User: The target is acylphosphatase from Alphaproteobacteria.

Target sequence: MKEIAYSIRVTGHVQGVAYRAWTRSEAQLLGVRGWVRNRGDGSVEALVAGPEDRVKEMVAAMSEGPGAARVTDVWTEPAEPANVPQGFKITG

Starting nanobody, numbered sequentially: QLQLVESGGGLVQAGGSMRLSCAASGSISKGRSGWHRQAPGKQRELVAAIRRGKPFYDDSVKGRFTISRDNTKNTVYLQMNSLKVEDTAVYYCARTDYRDDYVYYWGQGTQVTVSS

Predicted complex (target, then binder):
């Protein structure tokens, strides 16, 4: 089973709308690992690793976000799965 | 608090079929629902998930298992066909609640045992 990882940046109205809590909950259900945090510029940053089809589903979900969020763009960049910690945490 | 109750587990011979049910105490029309399993000595692993009618399956069960949702009964199903001894595990229903706090809920689990 091939694991992949993405570094993810989400822009739009994505802070103060429970985006990080929603992200952790989706990750827990899909069985992907990593973390999510707010950035000072108003964006949300995440690192996600797991089986390829689960990670792709996670990214698709993050493009919609919770109901209060308004996602403008989602940027992804490949990352090393070996560098992604176990579990899924809100880090900031 | 949302309650999830699994049923339908038991003993089945390899090659057989079984359907698991997960009844929820509240609406499941929004959010993601899923099934995980944990075999003895192994970590819990995702088996299948469903959101907005779109299913997702772990590679080990693709083509053999089908997840579905009946929103009028607030119930999620897992149809398991062509069962293998390695499918033996406790199966847990799980979901997220998109209405409040995005709390993650688990059921108590139901044992599935596949004999050769």
């Amino acid at each position: 089973m091939k694991e992949i990882a993405y570094s993810i940046r989400v822009t739009g109205h994505v802070q103060g709308v429970a985006y990080r809590a929603w992200t952790r909950s989706e990750a827990q259900l899909l069985g992907v690992r990593g973390w999510v945090r707010n950035r000072g510029d108003g964006s949300v940053e995440a690192l996600v690793a797991g089986p390829e089809d689960r990670v792709k589903e996670m990214v698709a979900a993050m493009s919609e976000g919770p109901g209060a969020a308004r996602v403008t763009d989602v940027w992804t960049e490949p990352a090393e799965p070996a560098n992604v910690p176990q579990g899924f945490k809100i880090t900031g | 608090q949302l309650q999830l109750v699994e049923s339908g587990g038991g003993l089945v011979q390899a090659g057989g079929s079984m359907r698991l049910s997960c009844a929820a105490s509240g609406s499941i029309s929004k959010g993601r629902s899923g099934w995980h399993r944990q075999a003895p000595g192994k970590q819990r692993e995702l088996v299948a998930a469903i959101r907005r009618g779109k299913p997702f399956y772990d590679d080990s069960v693709k083509g053999r298992f089908t997840i579905s949702r009946d929103n009028t009964k607030n119930t999620v199903y897992l149809q398991m066909n062509s069962l293998k001894v390695e499918d033996t595990a406790v199966y847990y229903c799980a979901r997220t609640d998109y209405r409040d706090d995005y709390v993650y809920y688990w059921g108590q689990g139901t044992q599935v045992t596949v004999s050769s």

Reply: Every structure and binding outcome discussed here is a computed prediction, not a measurement.

User: What does S33R in the binder's CDR1 do?

Reply: Predicted binding is weaker, so Ser33 stays. The serine only grazes target Leu29, and the arginine variant has no reliable placement on the target. A long, charged side chain may not fit here.

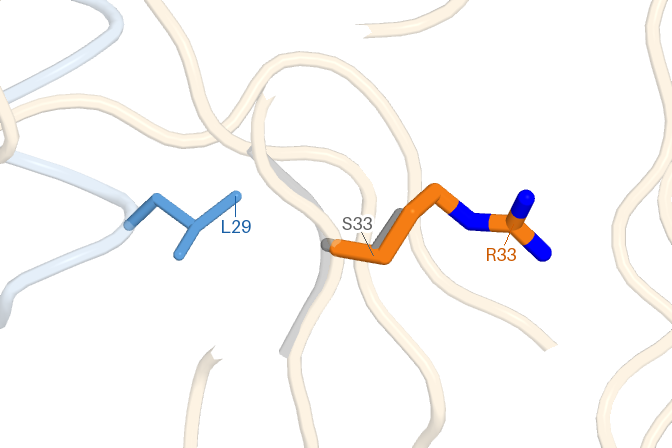
S33R is overlaid on the earlier pose near target Leu29, with the old side chain gray, the new one orange and the target blue. Here and below, any dashes link polar atoms that lie close in one sampled model; the text follows the consensus of the predictions, so the two can differ.

User: And Y57H in CDR2?

Reply: Predicted affinity falls, and the mutation is dropped. Tyr57 makes only marginal contact with target Asp53, yet histidine leaves the binding mode uncertain. The contacts do not explain why.

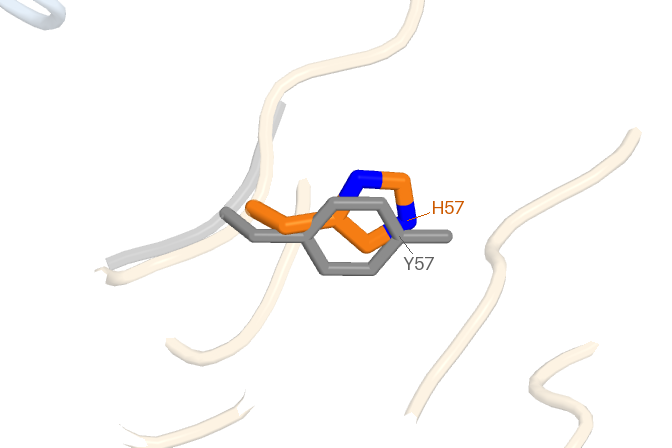
Y57H is shown with no target residue close enough to draw.

User: What about V103G in CDR3?

Reply: It is predicted to stabilize the complex and becomes the baseline. Valine and glycine both just brush target Ser25, but binder Arg32 now packs against target Glu26. Removing the branched side chain may let the loop settle differently.

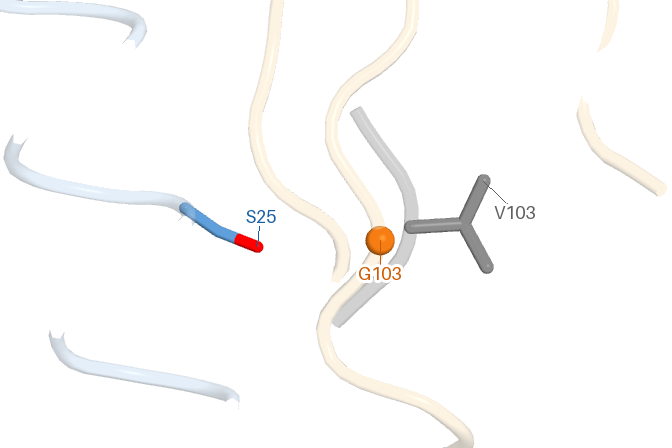
V103G is shown beside target Ser25.

User: How does G53E in CDR2 fare?

Reply: Predicted binding is about the same, so Gly53 stays. Neither residue touches the target steadily, which suggests the new charge has no partner. Binder Tyr102 gains packing against target Ala21, without evident benefit.

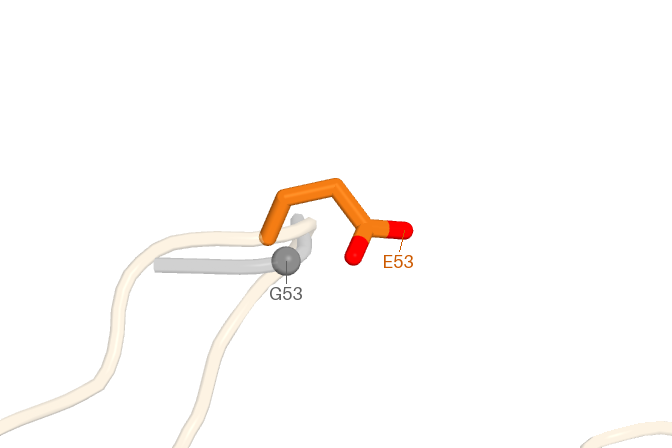
G53E is shown with no target residue within drawing range.

User: What happens with R32L in CDR1?

Reply: The modelled interaction gets much weaker, and the baseline holds. Arg32 forms salt bridges with target Glu26 and Glu57 while packing against them and against Leu29 and Leu30. Leucine cannot pair with those acids, which may be why the variant finds no convincing pose.

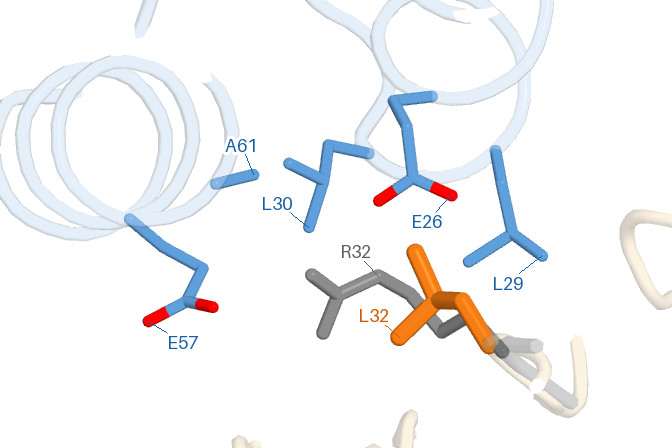
R32L is shown with target Glu26, Leu29, Leu30, Glu57 and Ala61.

User: The next step is G103L. What comes of it?

Reply: Predicted affinity is essentially unchanged, so Gly103 is kept. The faint contact with target Ser25 disappears, while binder Phe56 gains packing on target Glu57. Since leucine is tolerated, small size alone probably does not explain glycine's advantage over valine.

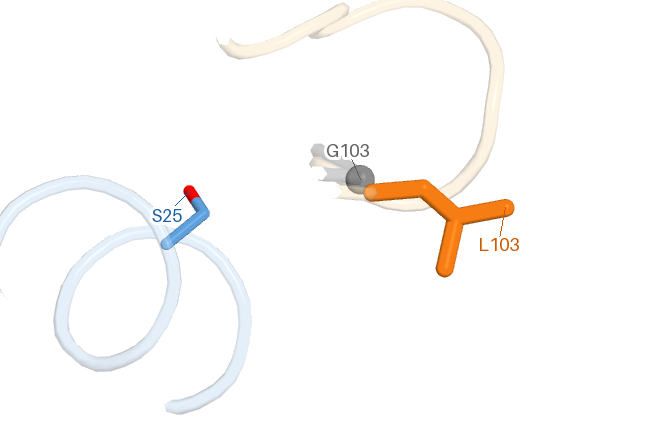
G103L is shown next to target Ser25.

User: And Y102G in CDR3?

Reply: Predicted binding stays level, and the mutation is not adopted. The ring's packing on target Ala18, Trp22 and Pro66 is lost, but the backbone hydrogen bond to target Ser25 survives. The ring appears dispensable in this baseline.

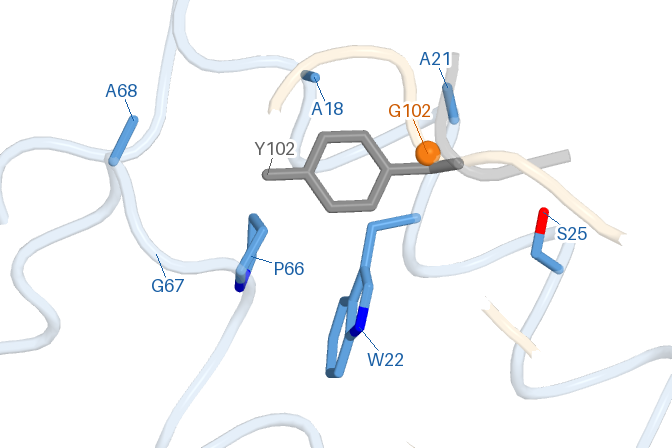
Y102G is shown with target residues including Ala18, Trp22, Ser25 and Pro66.

User: What does S33F do?

Reply: It is predicted to destabilize the complex greatly and is discarded. Serine's light touch on target Leu29 gives way to an uncertain binding mode. With both arginine and phenylalanine disfavored, bulk is a likelier problem than charge.

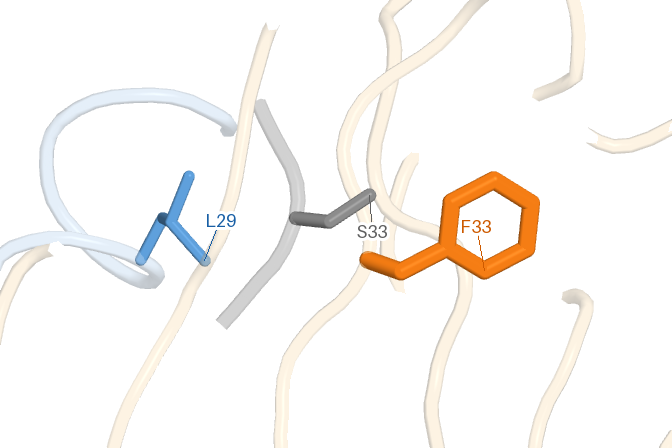
S33F is shown near target Leu29.

User: How about T96R in CDR3?

Reply: Predicted affinity falls sharply, so the baseline is unchanged. Thr96 packs against target Ser25 and Leu29 and hydrogen-bonds to Glu26. Arginine could in principle pair with that glutamate, but no dependable pose emerges, perhaps because the site is too cramped.

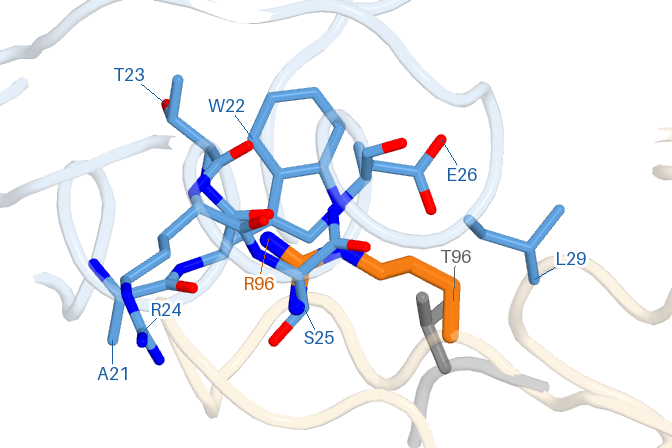
T96R is overlaid on the earlier pose, with target residues including Trp22, Ser25, Glu26 and Leu29.

User: What is the effect of Y104H in CDR3?

Reply: The variant is predicted to bind far more weakly and is set aside. Tyr104 rests against target Gln28 and Leu29, whereas the histidine variant cannot be placed with confidence. Its smaller, more polar ring may be a poor partner for the target leucine.

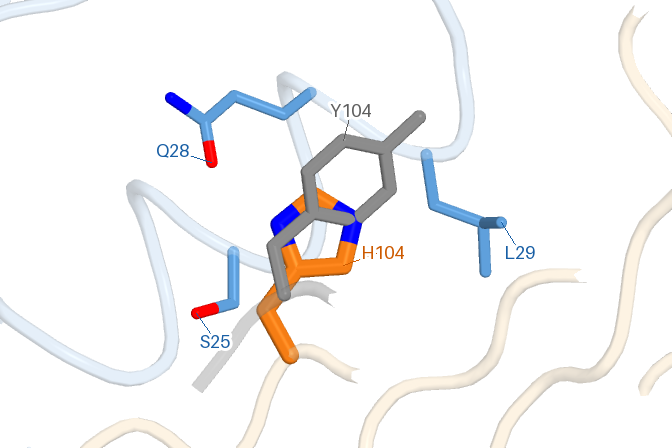
Y104H is shown with target Ser25, Gln28 and Leu29.

User: And Y104L?

Reply: The modelled interaction gets much stronger, and Y104L joins V103G in the baseline. Leucine packs against the same target residues as tyrosine, Gln28 and Leu29, so new partners do not explain the gain. Taken with the histidine result, it suggests that a nonpolar, aliphatic side chain fits this patch better.

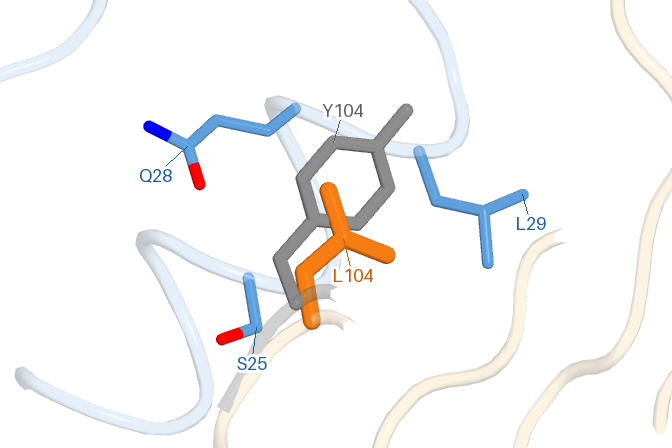
Y104L is shown with target Ser25, Gln28 and Leu29.

User: What about R51P in CDR2?

Reply: Predicted binding is much weaker, so Arg51 stays. Its salt bridge to target Glu64 is replaced by proline packing on target Glu57, and binder Arg32 loses its packing on target Leu30 and Glu57. Besides removing a charge, proline constrains the backbone and may disturb neighboring contacts.

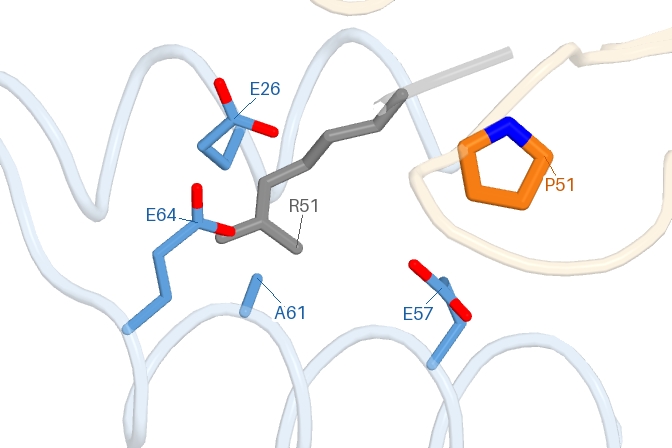
R51P is shown with target Glu26, Glu57, Ala61 and Glu64.

User: How does T96V turn out?

Reply: Predicted affinity rises, and the mutation is carried forward. Valine keeps threonine's packing on target Ser25 but gives up the Leu29 contact and the Glu26 hydrogen bond. Meanwhile, binder Tyr102 gains a hydrogen bond to the backbone of target Gly67, and binder Leu104 packs on target Ser25 and hydrogen-bonds to it through its own backbone. Swapping a hydroxyl for a methyl at similar size may seat CDR3 better.

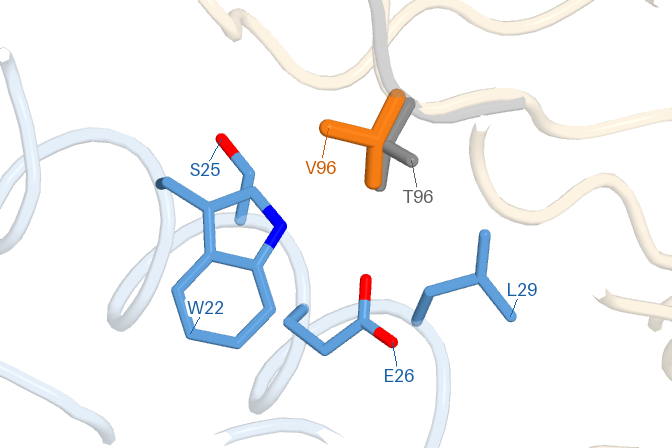
T96V is shown with target Trp22, Ser25, Glu26 and Leu29.

User: What does A94L do, at the base of CDR3?

Reply: It is predicted to destabilize the complex severely, so Ala94 remains. Both residues pack against target Leu29, but the surroundings rearrange. Binder Arg32 trades its salt bridge with target Glu57 for one with Glu64 and stops packing on Leu30 and Glu57. New contacts from binder His36 to the target Gln28 backbone, and from binder Ala49 to target Leu29, do not compensate. The added bulk seems to shift the interface.

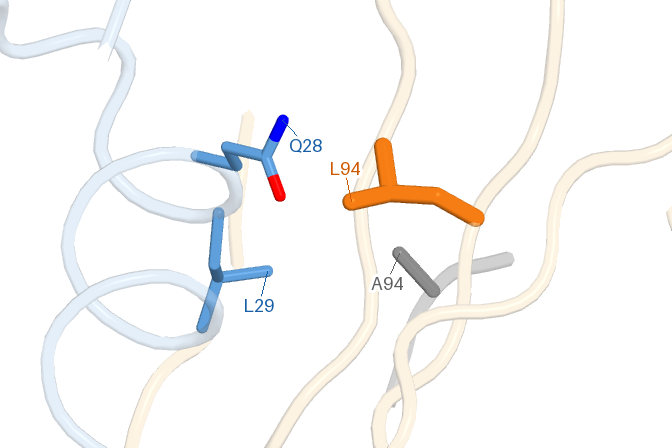
A94L is shown with target Gln28 and Leu29.

User: And Y102L?

Reply: The modelled interaction gets weaker, and Tyr102 is retained. Leucine keeps the packing on target Trp22 and Pro66 and the backbone bond to Ser25, but loses Ala18 and the Gly67 hydrogen bond. Binder Tyr98 also leaves target Trp22 for Gly67. Because glycine is tolerated in an earlier baseline, the cost may lie in that shift or in the recently gained Gly67 bond, rather than in lost ring packing.

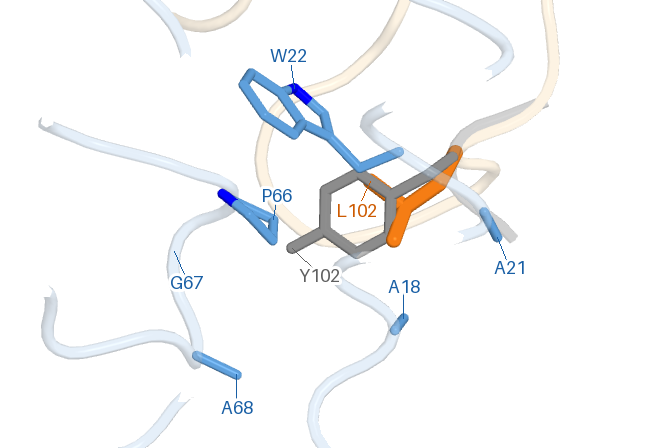
Y102L is shown with target residues including Ala18, Trp22, Pro66 and Gly67.

User: What happens with R52K in CDR2?

Reply: Predicted affinity hardly moves, and the baseline keeps Arg52. Lysine preserves the salt bridge to target Glu64 while losing the packing against it, suggesting that the charge matters more than the shape.

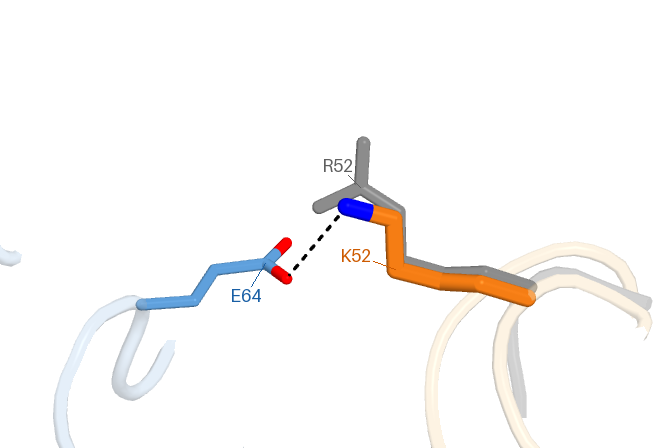
R52K is shown beside target Glu64.

User: How does R32Q fare?

Reply: The variant is predicted to bind more weakly and is not kept. Glutamine still packs on target Glu26 and Leu29, but loses the salt bridges and the packing on Leu30 and Glu57. Binder Arg51 picks up a salt bridge to target Glu57 and binder Val96 packs on target Glu26, while binder Ala94 loses target Leu29. As with leucine, a neutral side chain seems unable to replace arginine.

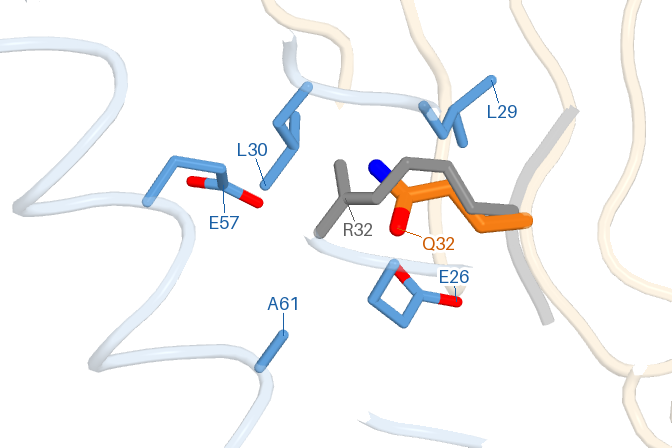
R32Q is shown with target Glu26, Leu29, Leu30, Glu57 and Ala61.

User: Which design is best overall?

Reply: V103G+Y104L+T96V, which is predicted to bind far more tightly than the start, with a confidently modelled interface.

Its sequence: QLQLVESGGGLVQAGGSMRLSCAASGSISKGRSGWHRQAPGKQRELVAAIRRGKPFYDDSVKGRFTISRDNTKNTVYLQMNSLKVEDTAVYYCARVDYRDDYGLYWGQGTQVTVSS

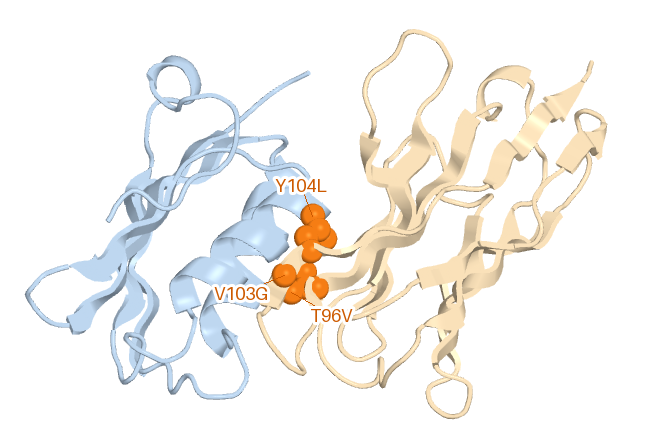
The whole complex shows the target in pale blue and the binder in pale orange, with side chains that differ from the start as orange spheres.

User: What does this target want from a binder?

Reply: The predictions favor positive charge facing the target's acidic helices: arginine at binder position 32 for Glu26 and Glu57, and Arg51 plus arginine or lysine at 52 for Glu64. Near target Ser25, Gln28 and Leu29, they favor nonpolar side chains of the appropriate size, namely binder Ala94, Val96 and especially Leu104. Binder Tyr98 and Tyr102 cover target Trp22, and glycine or leucine suits position 103. Binder His36, Leu46, Phe56 and Asp58 also make modelled contacts, though no step tests them.

The predictions disfavor bulk at binder positions 33 and 94, arginine at 96, neutral replacements at 32, proline at 51, leucine at 102, and histidine at 57 or 104.